# Refining a nanobody against a DUF5678 protein

The target is a DUF5678 domain-containing protein from Chloroflexota: MGIVLKEPTLVWQIEQLASQSTRPVEQVLEMAVRTYLDERECDAIHIETEAFWAMHDELLSKFTGQYVAMFHGDVIDYGPDASILEQRVRERLGLLPVLIAPVEPGPRRDLRWRGGRIEAAR

The starting binder is a nanobody: QVKLEESGGGSVQAGGSLRLSCAASGHTADFPFMGWFRQVPGKEREGVARINRIMDRAWYADSVRDRFTISQDNAKNTVYLQMNSLKLEDTAIYYCTLMPSGGWSYSPPFQVWGQGTQVTVSS

The two are predicted to dock like this:
Amino acid sequence: MGIVLKEPTLVWQIEQLASQSTRPVEQVLEMAVRTYLDERECDAIHIETEAFWAMHDELLSKFTGQYVAMFHGDVIDYGPDASILEQRVRERLGLLPVLIAPVEPGPRRDLRWRGGRIEAAR
Amino acid sequence: QVKLEESGGGSVQAGGSLRLSCAASGHTADFPFMGWFRQVPGKEREGVARINRIMDRAWYADSVRDRFTISQDNAKNTVYLQMNSLKLEDTAIYYCTLMPSGGWSYSPPFQVWGQGTQVTVSS
């Protein structure tokens, strides 16, 4: 994909940072973009996680043993296989953050998560 | 293709009732939400009621809460809006819609609209 930075001051600043750190400009740019995208995804997933736990009792009654997909605070899809569910949801939403989480009995707990979906392969 | 057919509109005296139906045909798997908006000519469309078809959970605008009831028959891909205790301000064109989420800020333009059905409430 051809993406071009058009703001001359920003381009100059990135070039200065790359020179100071002895890194290619492309690496500095990729790191900056990755950091921004990770922050946006983490913020979105936090919102979906809160919604998931707020409705957890209802989810247990309907979907125990399955996964649900949370988007904008509500269930938009579900299924027994996390990978199939993820693929189906990605076809509809692209790269927009979606929480895919198992519906299991038990109290709220911190879910181990990094860089995307809880318990989903990347 | 997905198509929506609304029915059940018409004229009624204030205090009366009407029931709208909206039948969806075609591929609806990508639309977990279904609902109703209404529009008075010259004004913006406003949400009336919607249902999450997966959770069987309804939402209502404050102006219609306790008077309108949304329900579904998933075997027929049909949503119903029971409108009771109708008021003059309920006069509008009512549009059925299929929605991929409950919010407005993702993946446009996949919201699907019906052609609308007129509801007229007279004194």
């Amino acid at each position: 994909m051809g993406i071009v930075l058009k703001e001359p001051t920003l381009v100059w600043q990135i070039e200065q940072l790359a020179s100071q750190s002895t890194r290619p400009v492309e690496q500095v740019l990729e790191m900056a973009v990755r950091t921004y995208l990770d922050e946006r995804e983490c913020d979105a997933i936090h919102i979906e996680t809160e919604a998931f736990w707020a409705m957890h009792d209802e989810l247990l009654s309907k979907f125990t043993g399955q996964y649900v997909a949370m988007f904008h605070g509500d269930v938009i899809d579900y299924g027994p296989d996390a990978s199939i569910l993820e693929q189906r949801v990605r076809e509809r939403l692209g790269l927009l953050p979606v929480l895919i989480a198992p519906v299991e009995p038990g109290p709220r707990r911190d879910l181990r998560w990094r860089g995307g979906r809880i318990e989903a392969a990347r | 293709q997905v198509k929506l057919e609304e029915s059940g509109g018409g004229s009624v005296q204030a205090g009366g009732s009407l029931r709208l139906s909206c039948a969806a045909s075609g591929h609806t798997a990508d639309f977990p939400f279904m609902g109703w908006f209404r529009q008075v000519p010259g004004k913006e469309r406003e949400g009336v009621a919607r249902i999450n078809r997966i959770m069987d959970r309804a939402w209502y605008a404050d102006s219609v809460r306790d008077r309108f009831t949304i329900s579904q028959d998933n075997a027929k891909n049909t949503v119903y809006l029971q409108m009771n205790s109708l008021k003059l301000e309920d006069t509008a064109i009512y549009y059925c819609t299929l929605m991929p989420s409950g919010g407005w800020s993702y993946s446009p333009p996949f919201q699907v609209w019906g052609q609308g059905t007129q509801v007229t409430v007279s004194s």

The site combines the edge of a target sheet (F71 and D74 to Y78) with helical residues (including E58, L59, K62, F63 and R92) and the loop residues H72 and L96. Below, target residues are marked as such and all others belong to the nanobody, with each chain numbered sequentially. Every structure and effect on binding described here comes from computation, not from experiment.

## 1. M55H/R57I

In CDR2, M55 nestles among target E58, L59, K62, F63 and V75, while R57 forms a salt bridge with target E58. What does M55H/R57I do?

Predicted binding is far weaker, and no reliable pose emerges. Polar histidine may suit the largely hydrophobic niche poorly, and isoleucine cannot pair with a charge, but either change could be responsible.

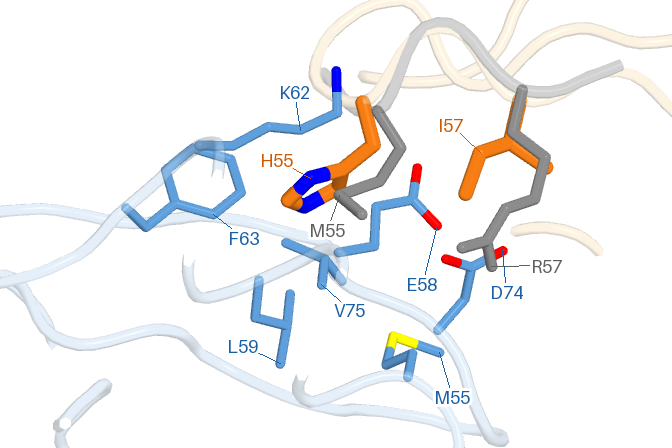
M55H/R57I laid onto the earlier pose, with old side chains gray, new ones orange, and target residues, including E58, L59 and F63, blue. Only one of the repeated predictions is pictured each time, with dashes for its possible hydrogen bonds; the discussion ignores those that don't recur across predictions.

## 2. S101G

S101 in CDR3 rests against target F71. Does removing its side chain with S101G matter?

The change is predicted to be neutral. Glycine only grazes target F71 and I76, and Y106 loses target L96, so these contacts seem to contribute little here. Serine stays.

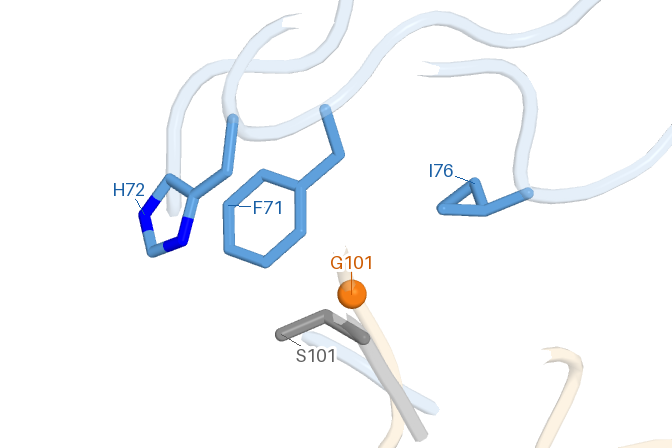
S101G beside target F71, H72 and I76.

## 3. P32T

P32 in CDR1 lies against target I76. How does P32T, which adds a hydroxyl, fare?

It ranks about the same and is not kept. Threonine preserves the packing and hydrogen-bonds to target R92 and the backbone of target I76. The new bonds may merely repay the cost of displacing water.

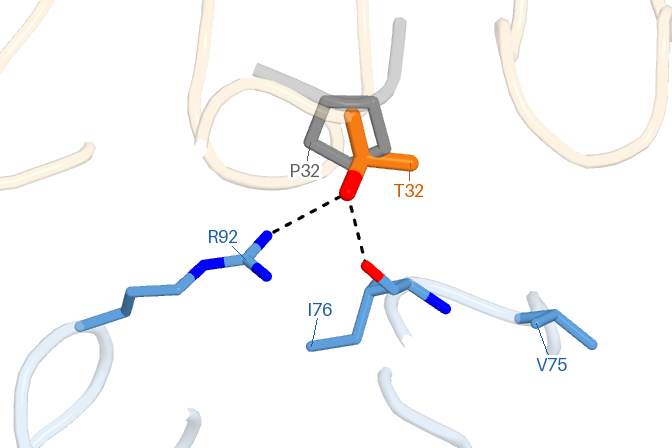
P32T with target V75, I76 and R92.

## 4. A29P/G103S

A29 in CDR1 brushes target R92, and G103 in CDR3 brushes target H72. What follows from A29P/G103S?

Predicted binding is essentially unchanged, and neither change is retained. P29 makes a backbone hydrogen bond with target R92 and W59 meets target D74, while S103 remains peripheral. The added contacts bring no evident gain.

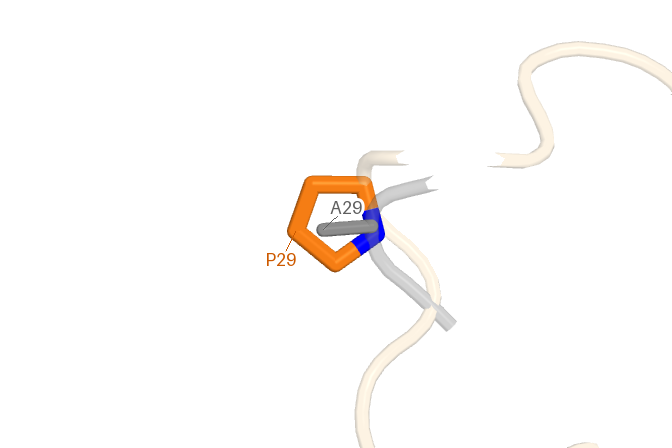
A29P, with no target residue close enough to draw.

## 5. F33M

The ring of F33 in CDR1 sits against target D74. Can the flexible side chain of F33M take its place?

The design ranks lower, and its placement becomes uncertain. Hydrophobicity alone seems insufficient, and the flat, rigid shape of a ring may matter.

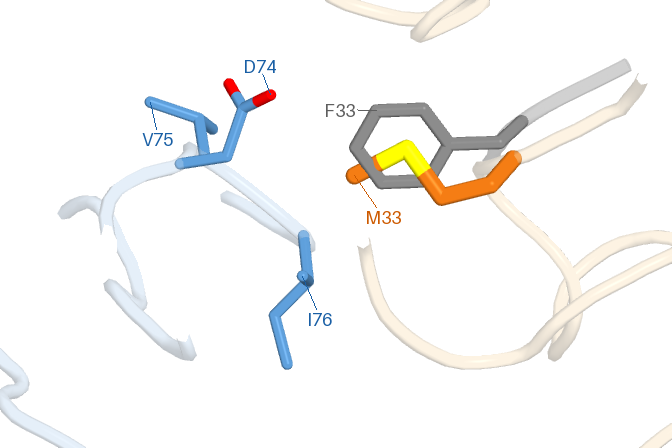
F33M near target D74, V75 and I76.

## 6. G103Y

G103 lies just within reach of target H72. What happens when G103Y puts a large ring there?

The change is predicted to impair binding, leaving no dependable pose. Since serine is tolerated in design 4, bulk is a likelier cause than the loss of glycine itself.

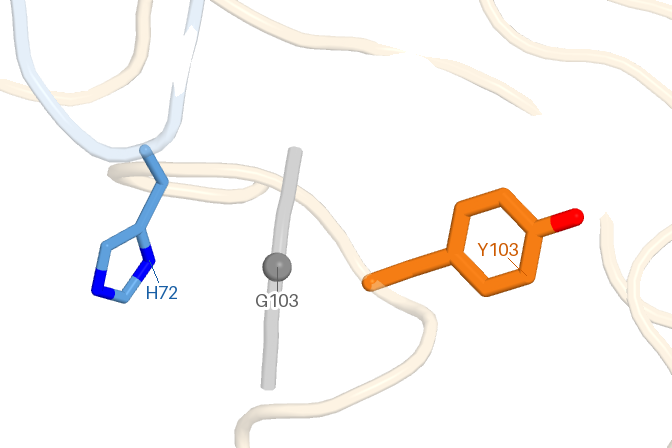
G103Y laid onto the earlier pose beside target H72.

## 7. S107G

S107 in CDR3 has no lasting contact with the target. Does the added backbone freedom of S107G make a difference?

The ranking hardly moves, and serine stays. Glycine finds no partner either, consistent with a position outside the interface.

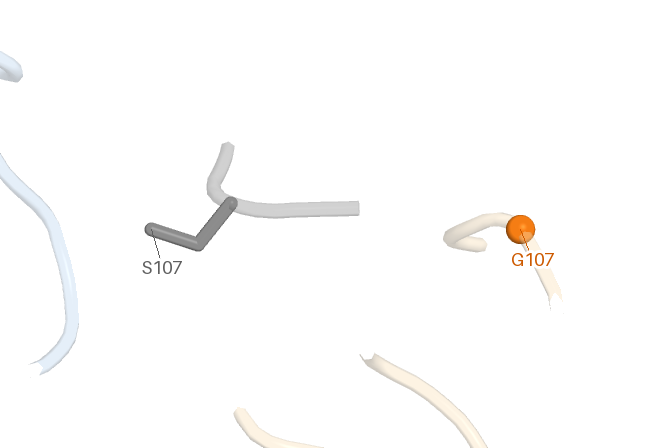
S107G, with the old binder laid onto the new pose.

## 8. S105R

S105 in CDR3 skims target H72. What comes of the long, positive side chain of S105R?

The change is predicted to be neutral and is dropped. Arginine makes no stable contact, perhaps remaining in solvent, and Y106 again loses target L96 without apparent cost.

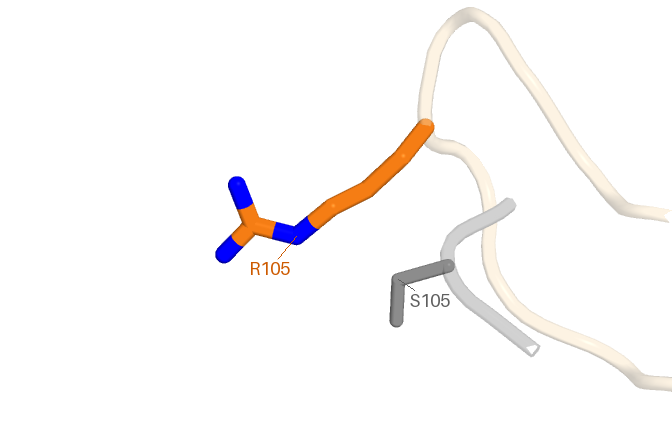
S105R, with the old binder overlaid on the new pose.

## 9. N52Y/Y106R

N52 in CDR2 hydrogen-bonds to target D74 and the backbone of target V75. Y106 in CDR3 covers target F71, H72 and L96. How does N52Y/Y106R compare?

It ranks far lower, with no trustworthy pose. Tyrosine may crowd the strand edge, and arginine may suit the aromatic patch poorly, but the effects cannot be separated.

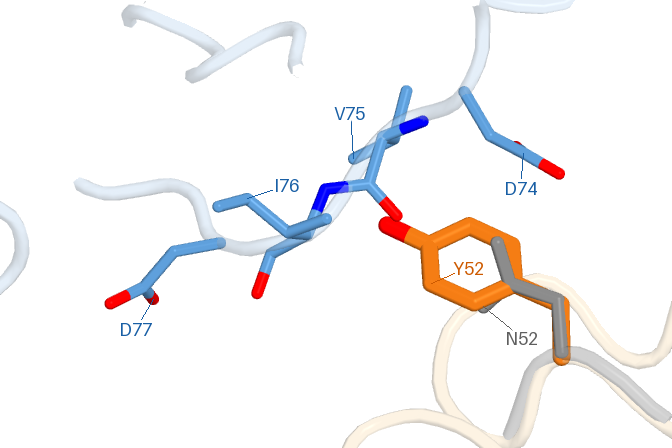
N52Y laid onto the earlier pose along target D74 to D77.

## 10. D30I

D30 in CDR1 lies against target R92. What if D30I makes this residue hydrophobic?

Predicted binding is weaker, and the complex cannot be modelled with confidence. A negative charge beside the target arginine is probably useful.

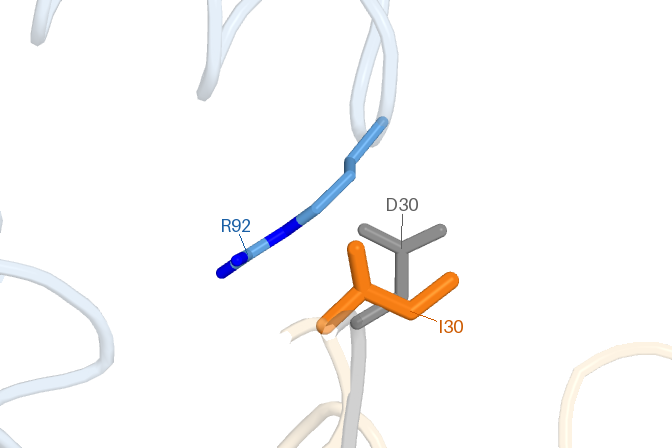
D30I beside target R92.

## 11. A29K/Y106F

A29 only grazes target R92, whereas Y106 lies across target F71, H72 and L96. A29K/Y106F adds a charge and removes a hydroxyl. Where does it rank?

It ranks higher, replacing the start as the best design so far. K29 makes a backbone hydrogen bond with target R92, while F106 has no persistent contact. These contacts do not explain the gain, since design 4 makes a similar bond without benefit. Both changes carry forward, and neither can be credited alone.

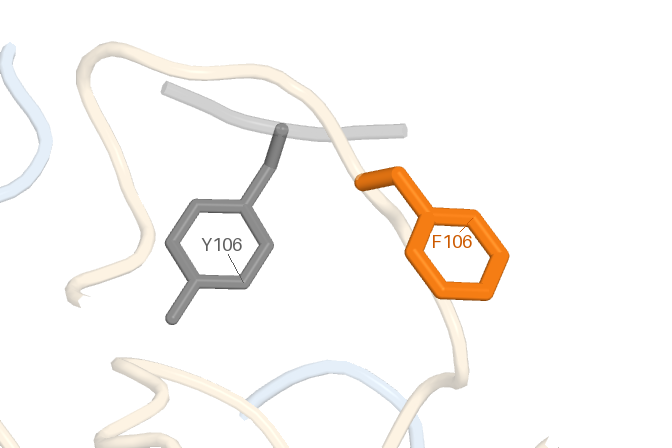
Y106F, with the old binder laid onto the new pose.

## 12. A58P

A58 follows R57 in CDR2 but does not steadily touch the target. Does constraining its backbone with A58P matter?

Predicted binding stays level with the best design so far, and alanine remains. Proline also forms no lasting contact, and the backbone apparently accommodates it.

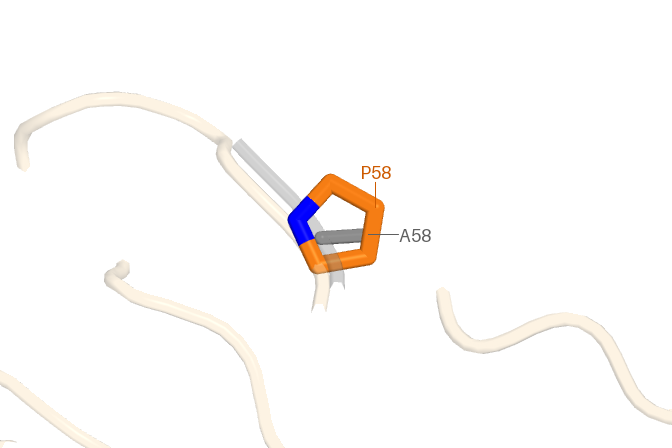
A58P, with no target residue near enough to show.

## 13. D30Y/S101K

D30 now forms a salt bridge with target R92, and S101 still rests on target F71. What do the larger side chains of D30Y/S101K bring?

They are predicted to impair binding severely, and no clear pose remains. Losing the acid would fit design 10, although lysine could also crowd target F71.

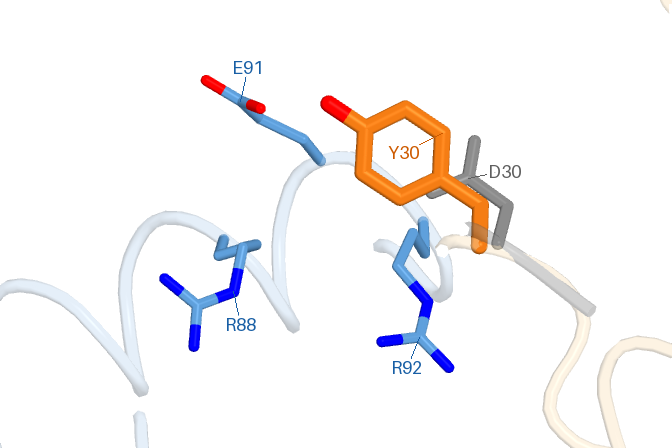
D30Y near target R88, E91 and R92.

## 14. P100L

P100 in CDR3 scarcely reaches target I76. How does the interface respond to P100L?

The modelled interface improves, and this becomes the best design so far. Leucine presses against target R92 and L93, S101 hydrogen-bonds to target H72, and F106 settles onto target F71 and H72. Longer hydrophobic reach and release from proline's constraint may both help seat the loop.

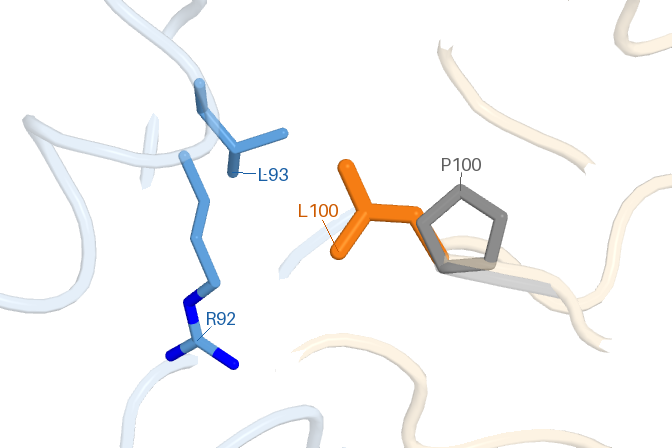
P100L with target R92 and L93.

## 15. F33R

F33 still sits against the acidic target D74. What happens when F33R offers it a positive partner?

Predicted binding is much weaker, with no convincing pose. Together with F33M, this suggests that aromatic shape counts for more here than complementary charge.

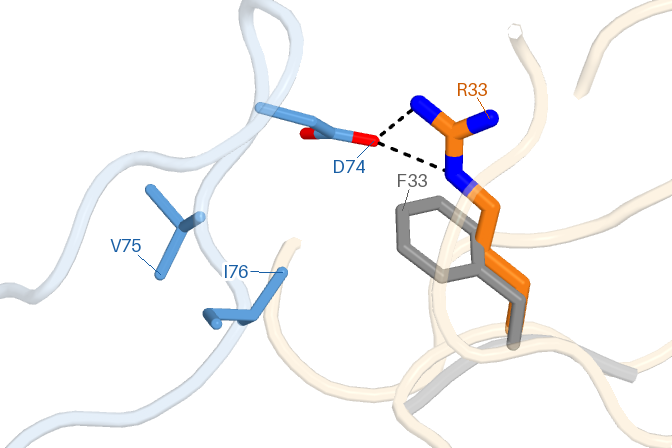
F33R near target D74, V75 and I76.

## 16. F33Y

F33Y keeps the ring that meets target D74 and adds a hydroxyl. How does that fare?

It is predicted to be neutral, so phenylalanine stays. Tyrosine touches target D74 and I76 only lightly, R57 gains a salt bridge with target D74, and F106 loses target F71. This tolerance supports a preference for an aromatic ring.

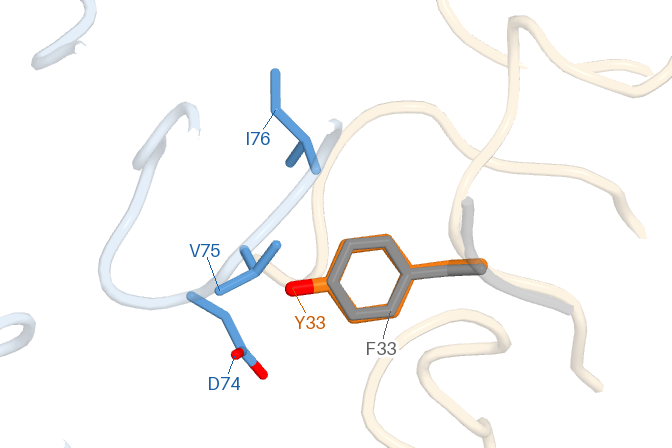
F33Y beside target D74, V75 and I76.

## 17. G103N

In the best design so far, G103 has no consistent target contact. What does the amide of G103N do?

The change is predicted to be beneficial and is carried forward. N103 and S101 pack against target H72, F106 reaches target L96, and R57 pairs with target D74. Asparagine may offer more reach than serine without tyrosine's bulk, although those variants come from an earlier background.

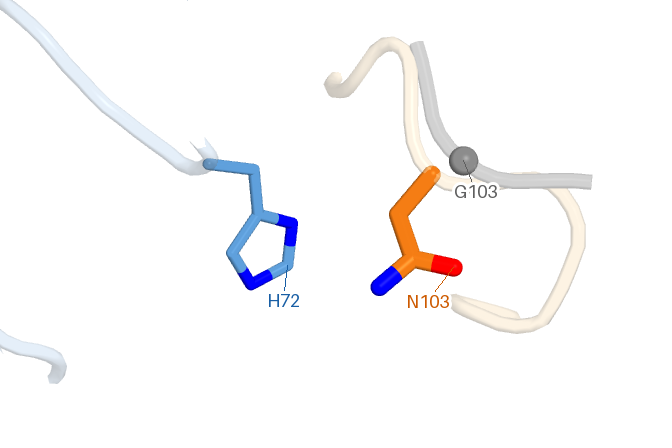
G103N beside target H72.

## 18. N52L

N52 hydrogen-bonds to target D74 and the backbone of target V75. Can the similarly sized, nonpolar side chain of N52L substitute?

The modelled interface deteriorates sharply. Leucine merely brushes those residues, I54 trades target F63 for target V75, and R57 loses its salt bridge with target D74. Asparagine's hydrogen bonds probably hold CDR2 in register.

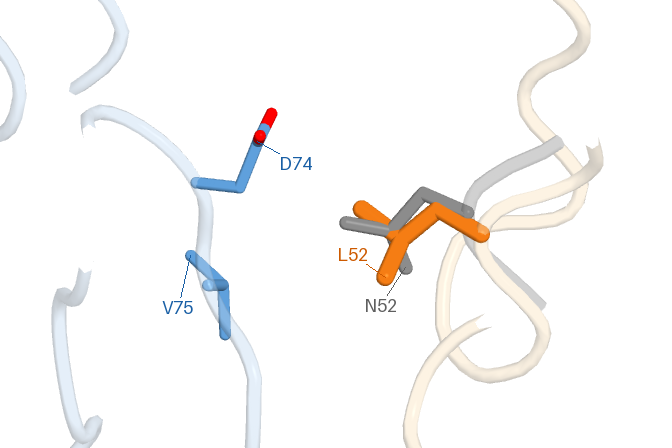
N52L with target D74 and V75.

## What this target wants

The best design overall is design 17, carrying A29K/P100L/G103N/Y106F: QVKLEESGGGSVQAGGSLRLSCAASGHTKDFPFMGWFRQVPGKEREGVARINRIMDRAWYADSVRDRFTISQDNAKNTVYLQMNSLKLEDTAIYYCTLMLSGNWSFSPPFQVWGQGTQVTVSS

It ranks far higher than the start, and its interface is predicted with moderate confidence.

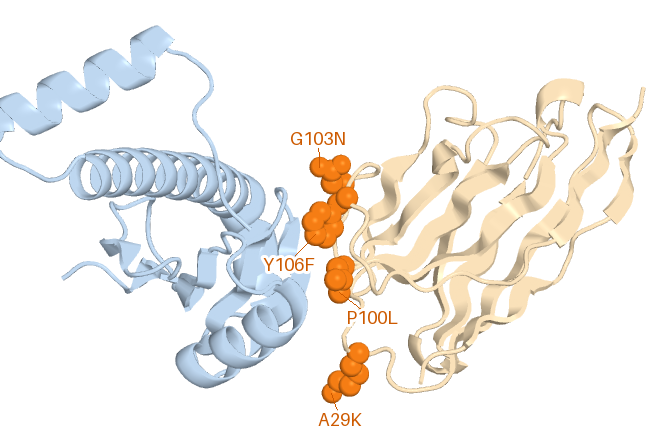
The final complex, with the target pale blue, the binder pale orange and the changed side chains as orange spheres.

At the target's strand edge, the predictions favor a compact hydrogen-bonding side chain at binder position 52 and an aromatic ring at 33. Hydrophobic I54 and M55 cover the patch around target F63, and positive R57 pairs with target E58 and D74, although no design isolates their contributions. An acid at position 30 suits target R92.

In CDR3, the predictions favor leucine at 100 against target R92 and L93, and a medium-sized polar residue at 103 against target H72. A small residue at 101 and a ring at 106 complete the modelled contact with target F71.

They disfavor hydrophobic replacements for N52 or D30, flexible chains in place of F33, and a bulky ring at 103. Extra hydrogen bonds alone do not reliably strengthen predicted binding.